The target was an IPExxxVDY family protein from unclassified Bacteroidota.

Target sequence: MKKKVIKLQINTEFKLIGIVSRLSAYKLSWLFNKEINTEFKQTHDLVLKSPGKDKVFVVFESDTNKDVTYRLIENKNDSGTLIRQLSNVDFLLKIDGGFSDKNIEHLIKKMRSIDDIIASLSIDILTLKQKEISLLN

Starting nanobody, numbered sequentially: QVQLQESGGGLVQAGGSLRLSCAASGSTFSIDTMGWYRQAPGKEREFVAAITSDGFKLYADSVKGRFTISRDNAKNTVYLQMNSLKPEDTAVYYCAVTLIGTPFRWYWGQGTQVTVSS

Computed backbone of the complex, before any changes:
């Protein structure tokens, strides 16, 4: 009987890119649609319940390809920070589906060519806490 | 292929300083992001700091203002200057890098122990 591989309890199959930019989520999503040919549309906000005041993060989603979905997620704003260990990262780009390393490398190069994107970097999902990974599902 | 060797760990009193180094070696490669992570006993590995190939620095909130990351691209080496150390900083510190061609393939060092006594 084959032993089950551990860590299947939380979805860790997505890719995550941290984005540093002074733009609003609205302007950034528009810029991606223009420059990278995505189809980001605003969807429901990500809400963290907390004592006193909830933390609310804007989310945009692009799923123009049946195989890949992009989700642009605000990581920090005046209500708080979503992934606290990444407090210098303004936005998270979640990539669900089958992109090759070559396609991801190309995406990152395109993002880095945009003047309003100060920095972008890949984030190893396995270094995030399980609670943090759950917030991004 | 890519091998990472951390150094500079050790025992230090609270309030003290340590400087960690991590040299990347192996075949020819283009290193993209270099970073530091740490894992305390019984806890999950957590992000500490990262530096991009063009020099932009990111820090976890818990170390901001106390730790400074830097890199020497000629030596393929990343550094972590750790000041005002606290007992809570006690952990194994791991170096990690990505390569430009495979940005979601992470290469990890074996870790170096940092122990901060009160």
């Amino acid at each position: 009987m084959k032993k089950k591989v551990i860590k299947l309890q939380i979805n860790t199959e997505f890719k995550l890119i941290g984005i540093v930019s002074r733009l609003s989520a609205y302007k950034l999503s528009w810029l991606f649609n223009k420059e990278i040919n995505t189809e980001f549309k605003q969807t429901h906000d990500l809400v963290l319940k907390s004592p006193g005041k909830d933390k609310v993060f804007v989310v945009f989603e692009s799923d123009t390809n049946k195989d890949v979905t992009y989700r642009l997620i605000e990581n920090k704003n005046d209500s708080g920070t979503l992934i606290r260990q990444l407090s210098n990262v303004d936005f998270l780009l979640k990539i669900d589906g089958g992109f090759s390393d070559k396609n991801i490398e190309h995406l990152i190069k395109k993002m880095r060519s945009i003047d309003d994107i100060i920095a972008s970097l890949s984030i190893d999902i396995l270094t995030l806490k399980q609670k943090e990974i759950s917030l991004l599902n | 292929q890519v091998q990472l060797q951390e150094s500079g760990g050790g025992l230090v009193q609270a309030g003290g300083s340590l400087r960690l180094s991590c040299a990347a070696s192996g075949s020819t490669f283009s290193i993209d992001t270099m970073g530091w992570y740490r894992q305390a006993p019984g806890k999950e590995r957590e992000f500490v700091a990262a530096i991009t190939s063009d020099g932009f620095k990111l820090y976890a909130d818990s170390v901001k203002g106390r730790f400074t990351i830097s890199r020497d691209n000629a030596k393929n080496t990343v550094y972590l200057q750790m000041n005002s150390l606290k007992p809570e900083d006690t952990a194994v510190y791991y170096c990690a890098v990505t390569l430009i061609g495979t940005p979601f393939r992470w290469y990890w060092g074996q870790g170096t122990q940092v122990t901060v006594s009160s």

All structures and binding effects described here were computed, and none was measured.

The first step, T52S/W106Q, made the modelled interaction much weaker, and no reliable pose was found. The binder's W106, in CDR3, had rested on target S122, I123 and D124, whereas T52 in CDR2 only grazed the target. Losing the broad indole surface was the likelier cause, although the mutations were not tested separately.

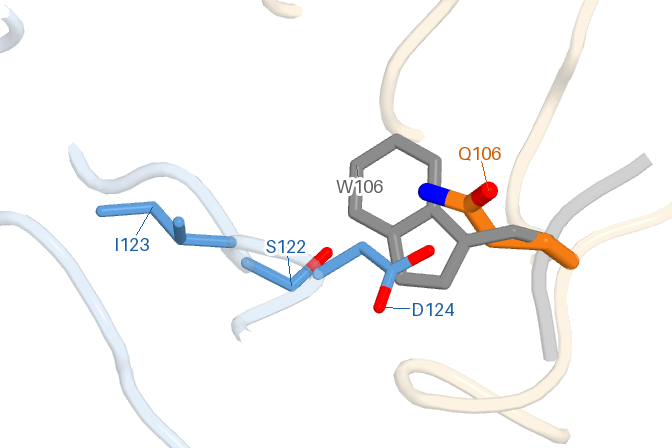
W106Q beside target S122, I123 and D124, with the old side chain gray, the new one orange and target residues blue. The close-ups each come from a single predicted structure, whose polar contacts are dashed; the text follows the consensus of the predictions, so the two can differ.

With D54G/L58T, both in CDR2, predicted affinity was far lower and the binder's placement uncertain. D54 had hardly reached target I118, but L58 had lain against target N88 and L121. A shorter, more polar threonine may have covered that leucine poorly, and glycine may have loosened the loop.

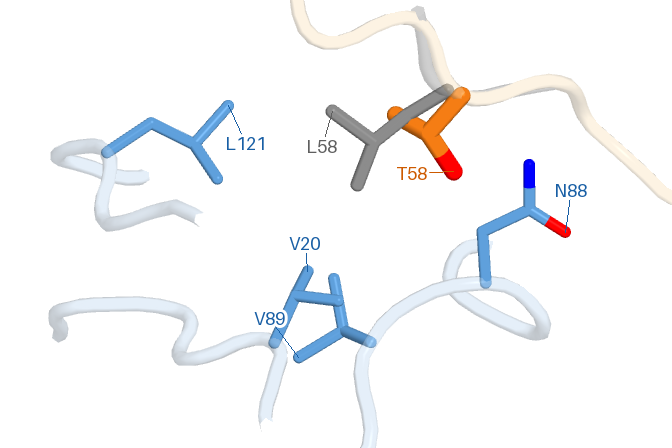
L58T, overlaid on the earlier pose, with target V20, N88, V89 and L121.

F56I/L58Y caused the modelled interface to deteriorate sharply, again without a dependable pose. The ring of F56, in CDR2, had covered a nonpolar patch formed by target V20, I118 and A119. Both replacements could still offer hydrophobic surface, which suggested that shape mattered too.

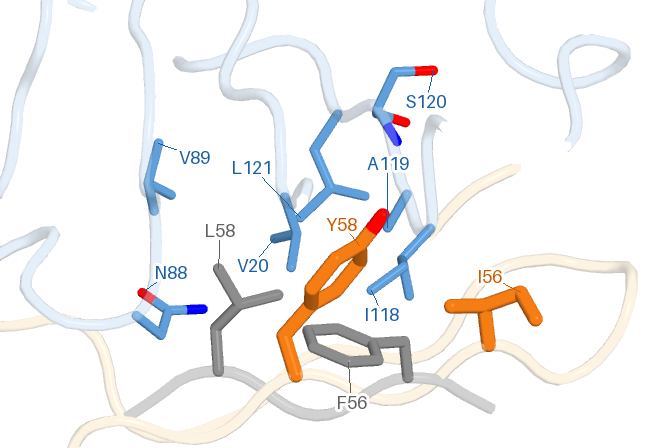
F56I/L58Y with target V20, N88, V89 and I118 to L121.

The CDR3 pair T102N/P103L gave a stronger modelled interaction and became the working design. T102 had only brushed target D101, whereas N102 formed a backbone hydrogen bond with E105 on a target helix. L103 kept proline's packing against target E105 and I108 and its backbone bond to S122, and added a backbone bond to E105. Unlike proline, leucine has an amide hydrogen to donate, which may have helped offset the binder's F104 losing touch with target L16.

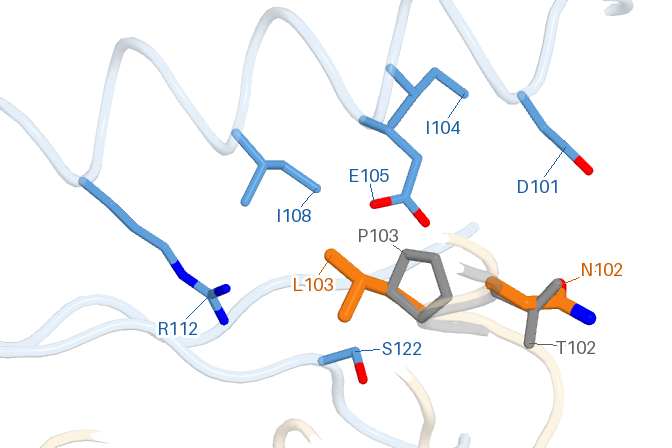
T102N/P103L with target D101, I104, E105, I108, R112 and S122.

After L58M/L103M, predicted affinity was much lower and no convincing complex emerged. These leucines had met target N88 and L121 on one side, and E105 and I108 on the other. Methionine is similarly hydrophobic but unbranched and more flexible, so it perhaps fitted one or both sites less snugly.

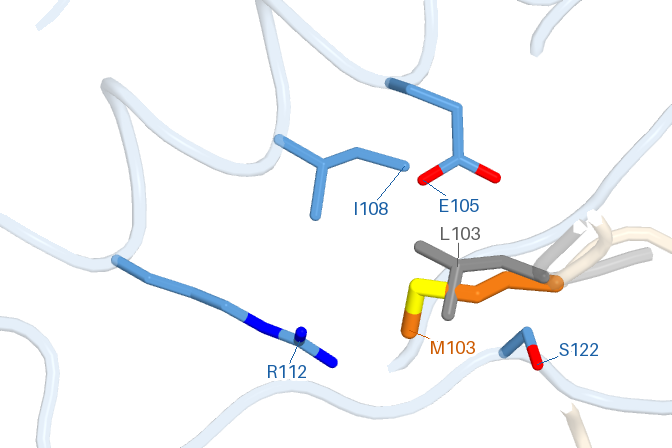
L103M, overlaid on the earlier pose, with target E105, I108, R112 and S122.

The modelled interaction became far weaker with G101H/F104Y in CDR3. Histidine, like glycine, scarcely touched target E105. F104 had nestled among target K15, I17, I104, I108 and S122, and tyrosine lost I17 and I108, possibly because its hydroxyl was hard to accommodate in this largely nonpolar pocket. The binder's W106 gained a hydrogen bond to target S122 but left I123.

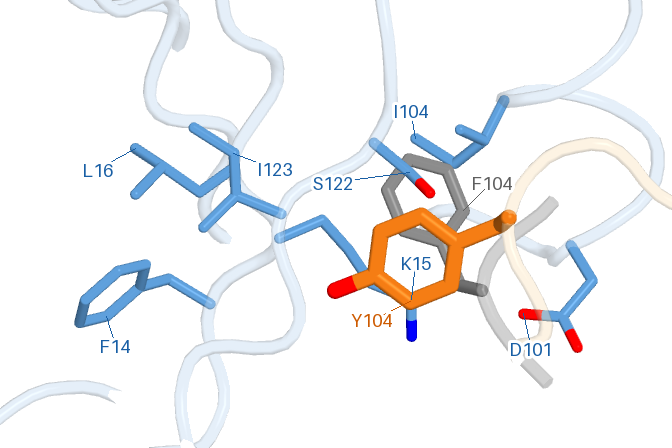
F104Y with target F14, K15, L16, D101, I104, S122 and I123.

T33I/Y59G led to a large deterioration of the modelled interface. In CDR1, isoleucine packed against target L121, which threonine had only skimmed, while position 59 in CDR2 stayed barely in touch with target N88. However, the binder's W106 lost its packing on target S122 and I123. The added bulk or a more flexible CDR2 may have shifted the binder.

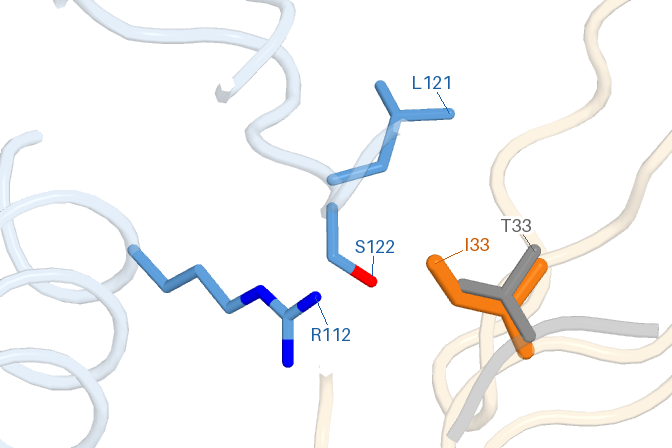
T33I with target R112, L121 and S122.

Predicted affinity was lower for Y59L/F104S. L59 made only marginal contact with the target. Serine formed a hydrogen bond with target D101 but retained just I104 from the phenylalanine's pocket, and the binder's W106 again slipped off S122 and I123. The polar bond apparently did not repay the lost packing.

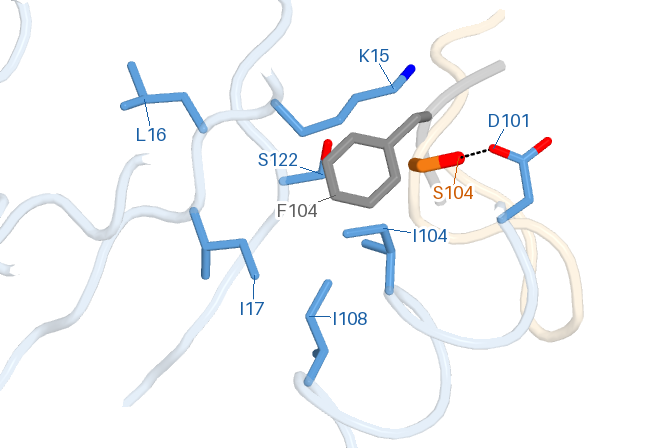
F104S with target K15, L16, I17, D101, I104, I108 and S122.

T33V/F104Y left the modelled interaction far weaker, with no trustworthy pose. T33 had been only a slight contact for target L121, while F104 had filled the pocket beside target I17 and I104. This repeated setback with tyrosine cast suspicion on its hydroxyl, though each time another mutation accompanied it.

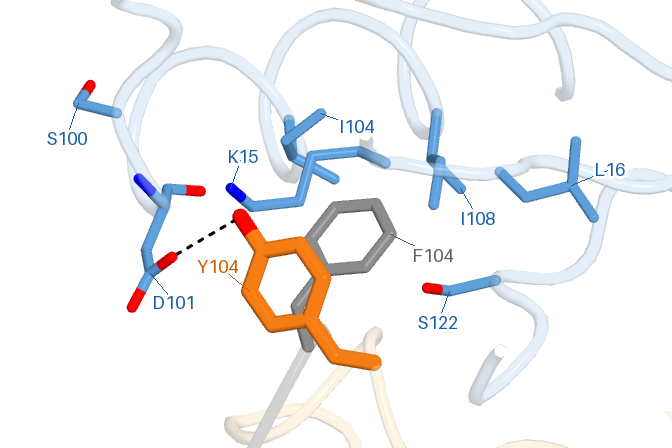
F104Y with target K15, L16, S100, D101, I104, I108 and S122.

With T98N/G101E in CDR3, predicted affinity was much higher, and this variant became the working design. Asparagine's amide reaches farther than threonine's hydroxyl, and N98 turned a glancing contact with target S122 into a hydrogen bond. E101 only grazed target D101 and E105, both acidic, so its own contacts explained little. The loop appeared to resettle: the binder's I100 now packed on target E105 and its F104 reached F99, although W106 lost I123. Neither mutation could be credited alone.

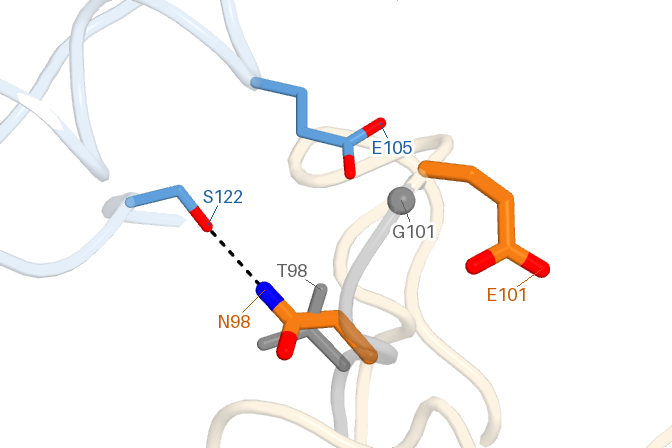
T98N/G101E with target E105 and S122.

The modelled interface deteriorated severely with F56K/N98Y, and the pose could not be established. Lysine brought a charge to the position covering target V20, I118 and A119, while tyrosine put a bulky ring where asparagine had bonded to target S122. Either could have been disruptive.

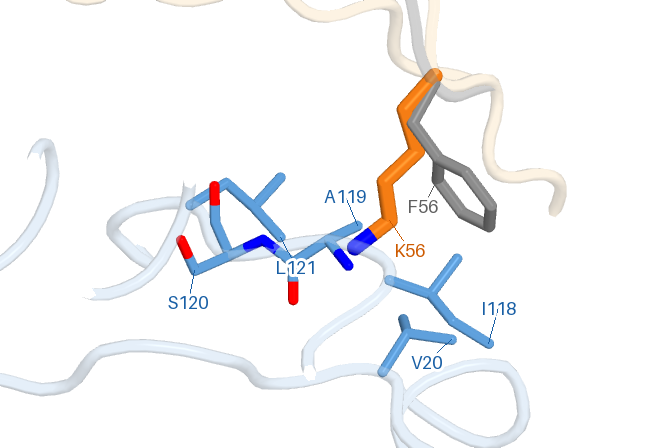
F56K, overlaid on the earlier pose, with target V20 and I118 to L121.

L103E/F104D made predicted affinity far lower and yielded no credible pose. The original side chains had covered target I108 and the pocket lined by I17, F99 and I104. Carboxylates are costly to bury, and nearby target D101 and E105 may also have repelled them.

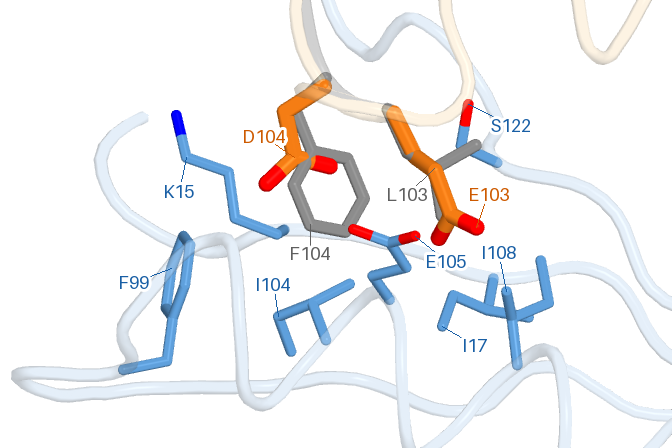
L103E/F104D, overlaid on the earlier pose, with target K15, I17, F99, I104, E105, I108 and S122.

A much weaker modelled interaction followed L58V/N102E. The shorter valine still met target N88 but no longer reached L121. N102 by then only brushed target D101, and glutamate found no lasting partner, perhaps because of like charges. The binder's framework K64 gained a hydrogen bond to target N88, while its F104 lost F99.

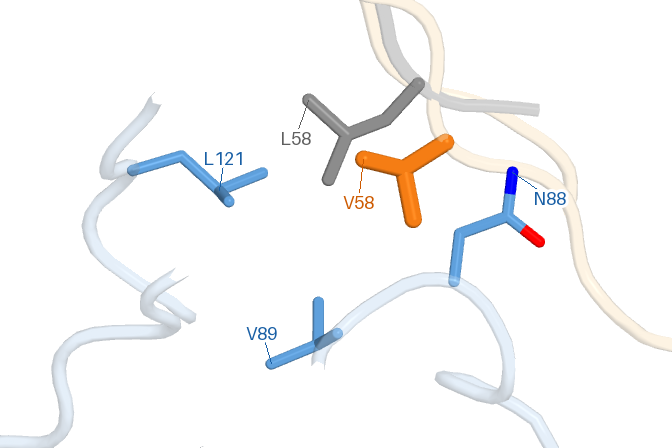
L58V with target N88, V89 and L121.

For F56V/L58S, the modelled interface deteriorated greatly and the binder had no well-defined placement. Both side chains shrank, presumably exposing the target surface around V20, I118, A119 and L121 that they had covered together.

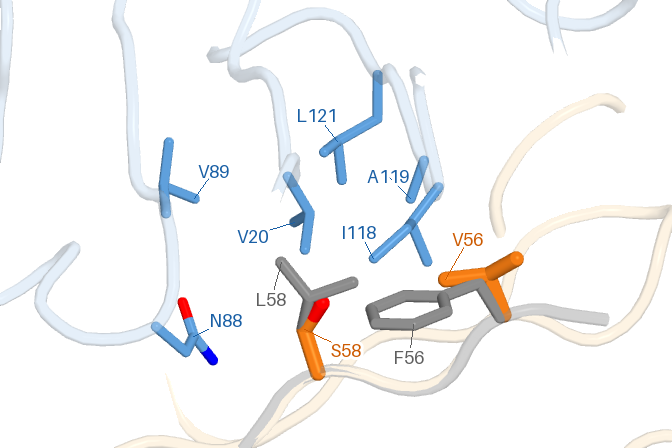
F56V/L58S, overlaid on the earlier pose, with target V20, N88, V89, I118, A119 and L121.

F56E/Y59R gave a far lower predicted affinity. Glutamate formed a salt bridge with target R112 and kept A119, but gave up V20 and I118. Arginine lost the backbone hydrogen bond that Y59 had by then made with target N88, and the binder's T52 came to rest on R112. The new ion pair seemed a poor exchange for these losses.

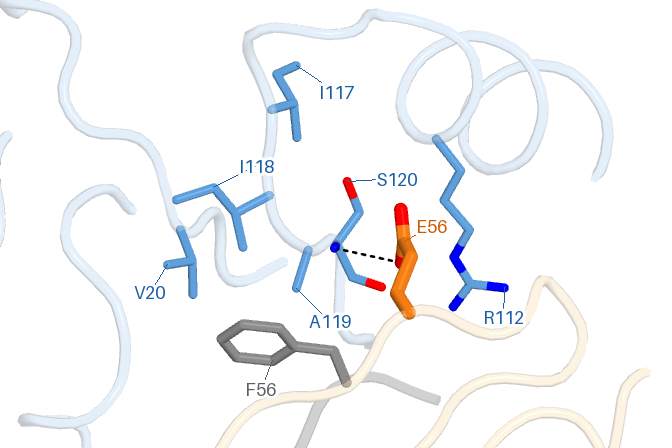
F56E with target V20, R112 and I117 to S120.

The best design overall carried T98N/G101E/T102N/P103L, all in CDR3. Its predicted affinity was much higher than that of the starting nanobody, and its interface was modelled with confidence.

Final sequence: QVQLQESGGGLVQAGGSLRLSCAASGSTFSIDTMGWYRQAPGKEREFVAAITSDGFKLYADSVKGRFTISRDNAKNTVYLQMNSLKPEDTAVYYCAVNLIENLFRWYWGQGTQVTVSS

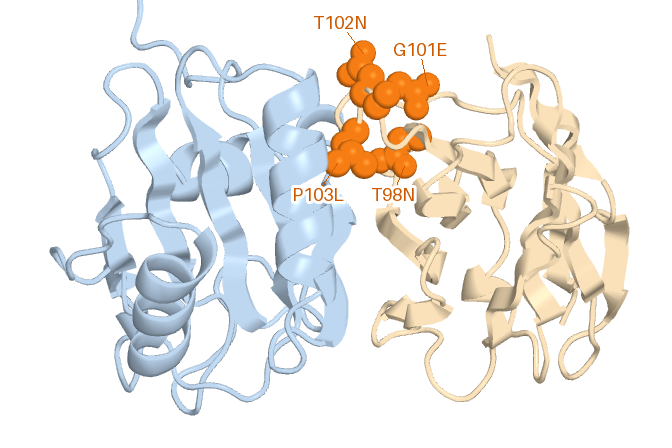
The final complex, with the target pale blue, the binder pale orange and side chains that differ from the start as orange spheres.

The predictions favored well-fitted hydrophobic side chains at the center of this interface, though paired mutations made each preference an inference. In CDR2, these were phenylalanine at 56 over target V20, I118 and A119, and leucine at 58 against L121. In CDR3, they were leucine at 103 on target I108, phenylalanine at 104 among I17, F99 and I104, and tryptophan at 106 over S122 and D124. Target S122 also took hydrogen bonds from the binder's N98 and the backbone of L103.

Around this core, the binder's D32 paired with target R112, Y59 and D61 bonded to N88 and S87, I100 lay on E105 and K109, and framework Y37, W108 and E44 met T127 and K129. The models argued against shrinking the core side chains, charging them, or substituting even close relatives such as methionine or tyrosine. Variants that gained a hydrogen bond or salt bridge while giving up packing at 56, 58 or 104 consistently had lower predicted affinity.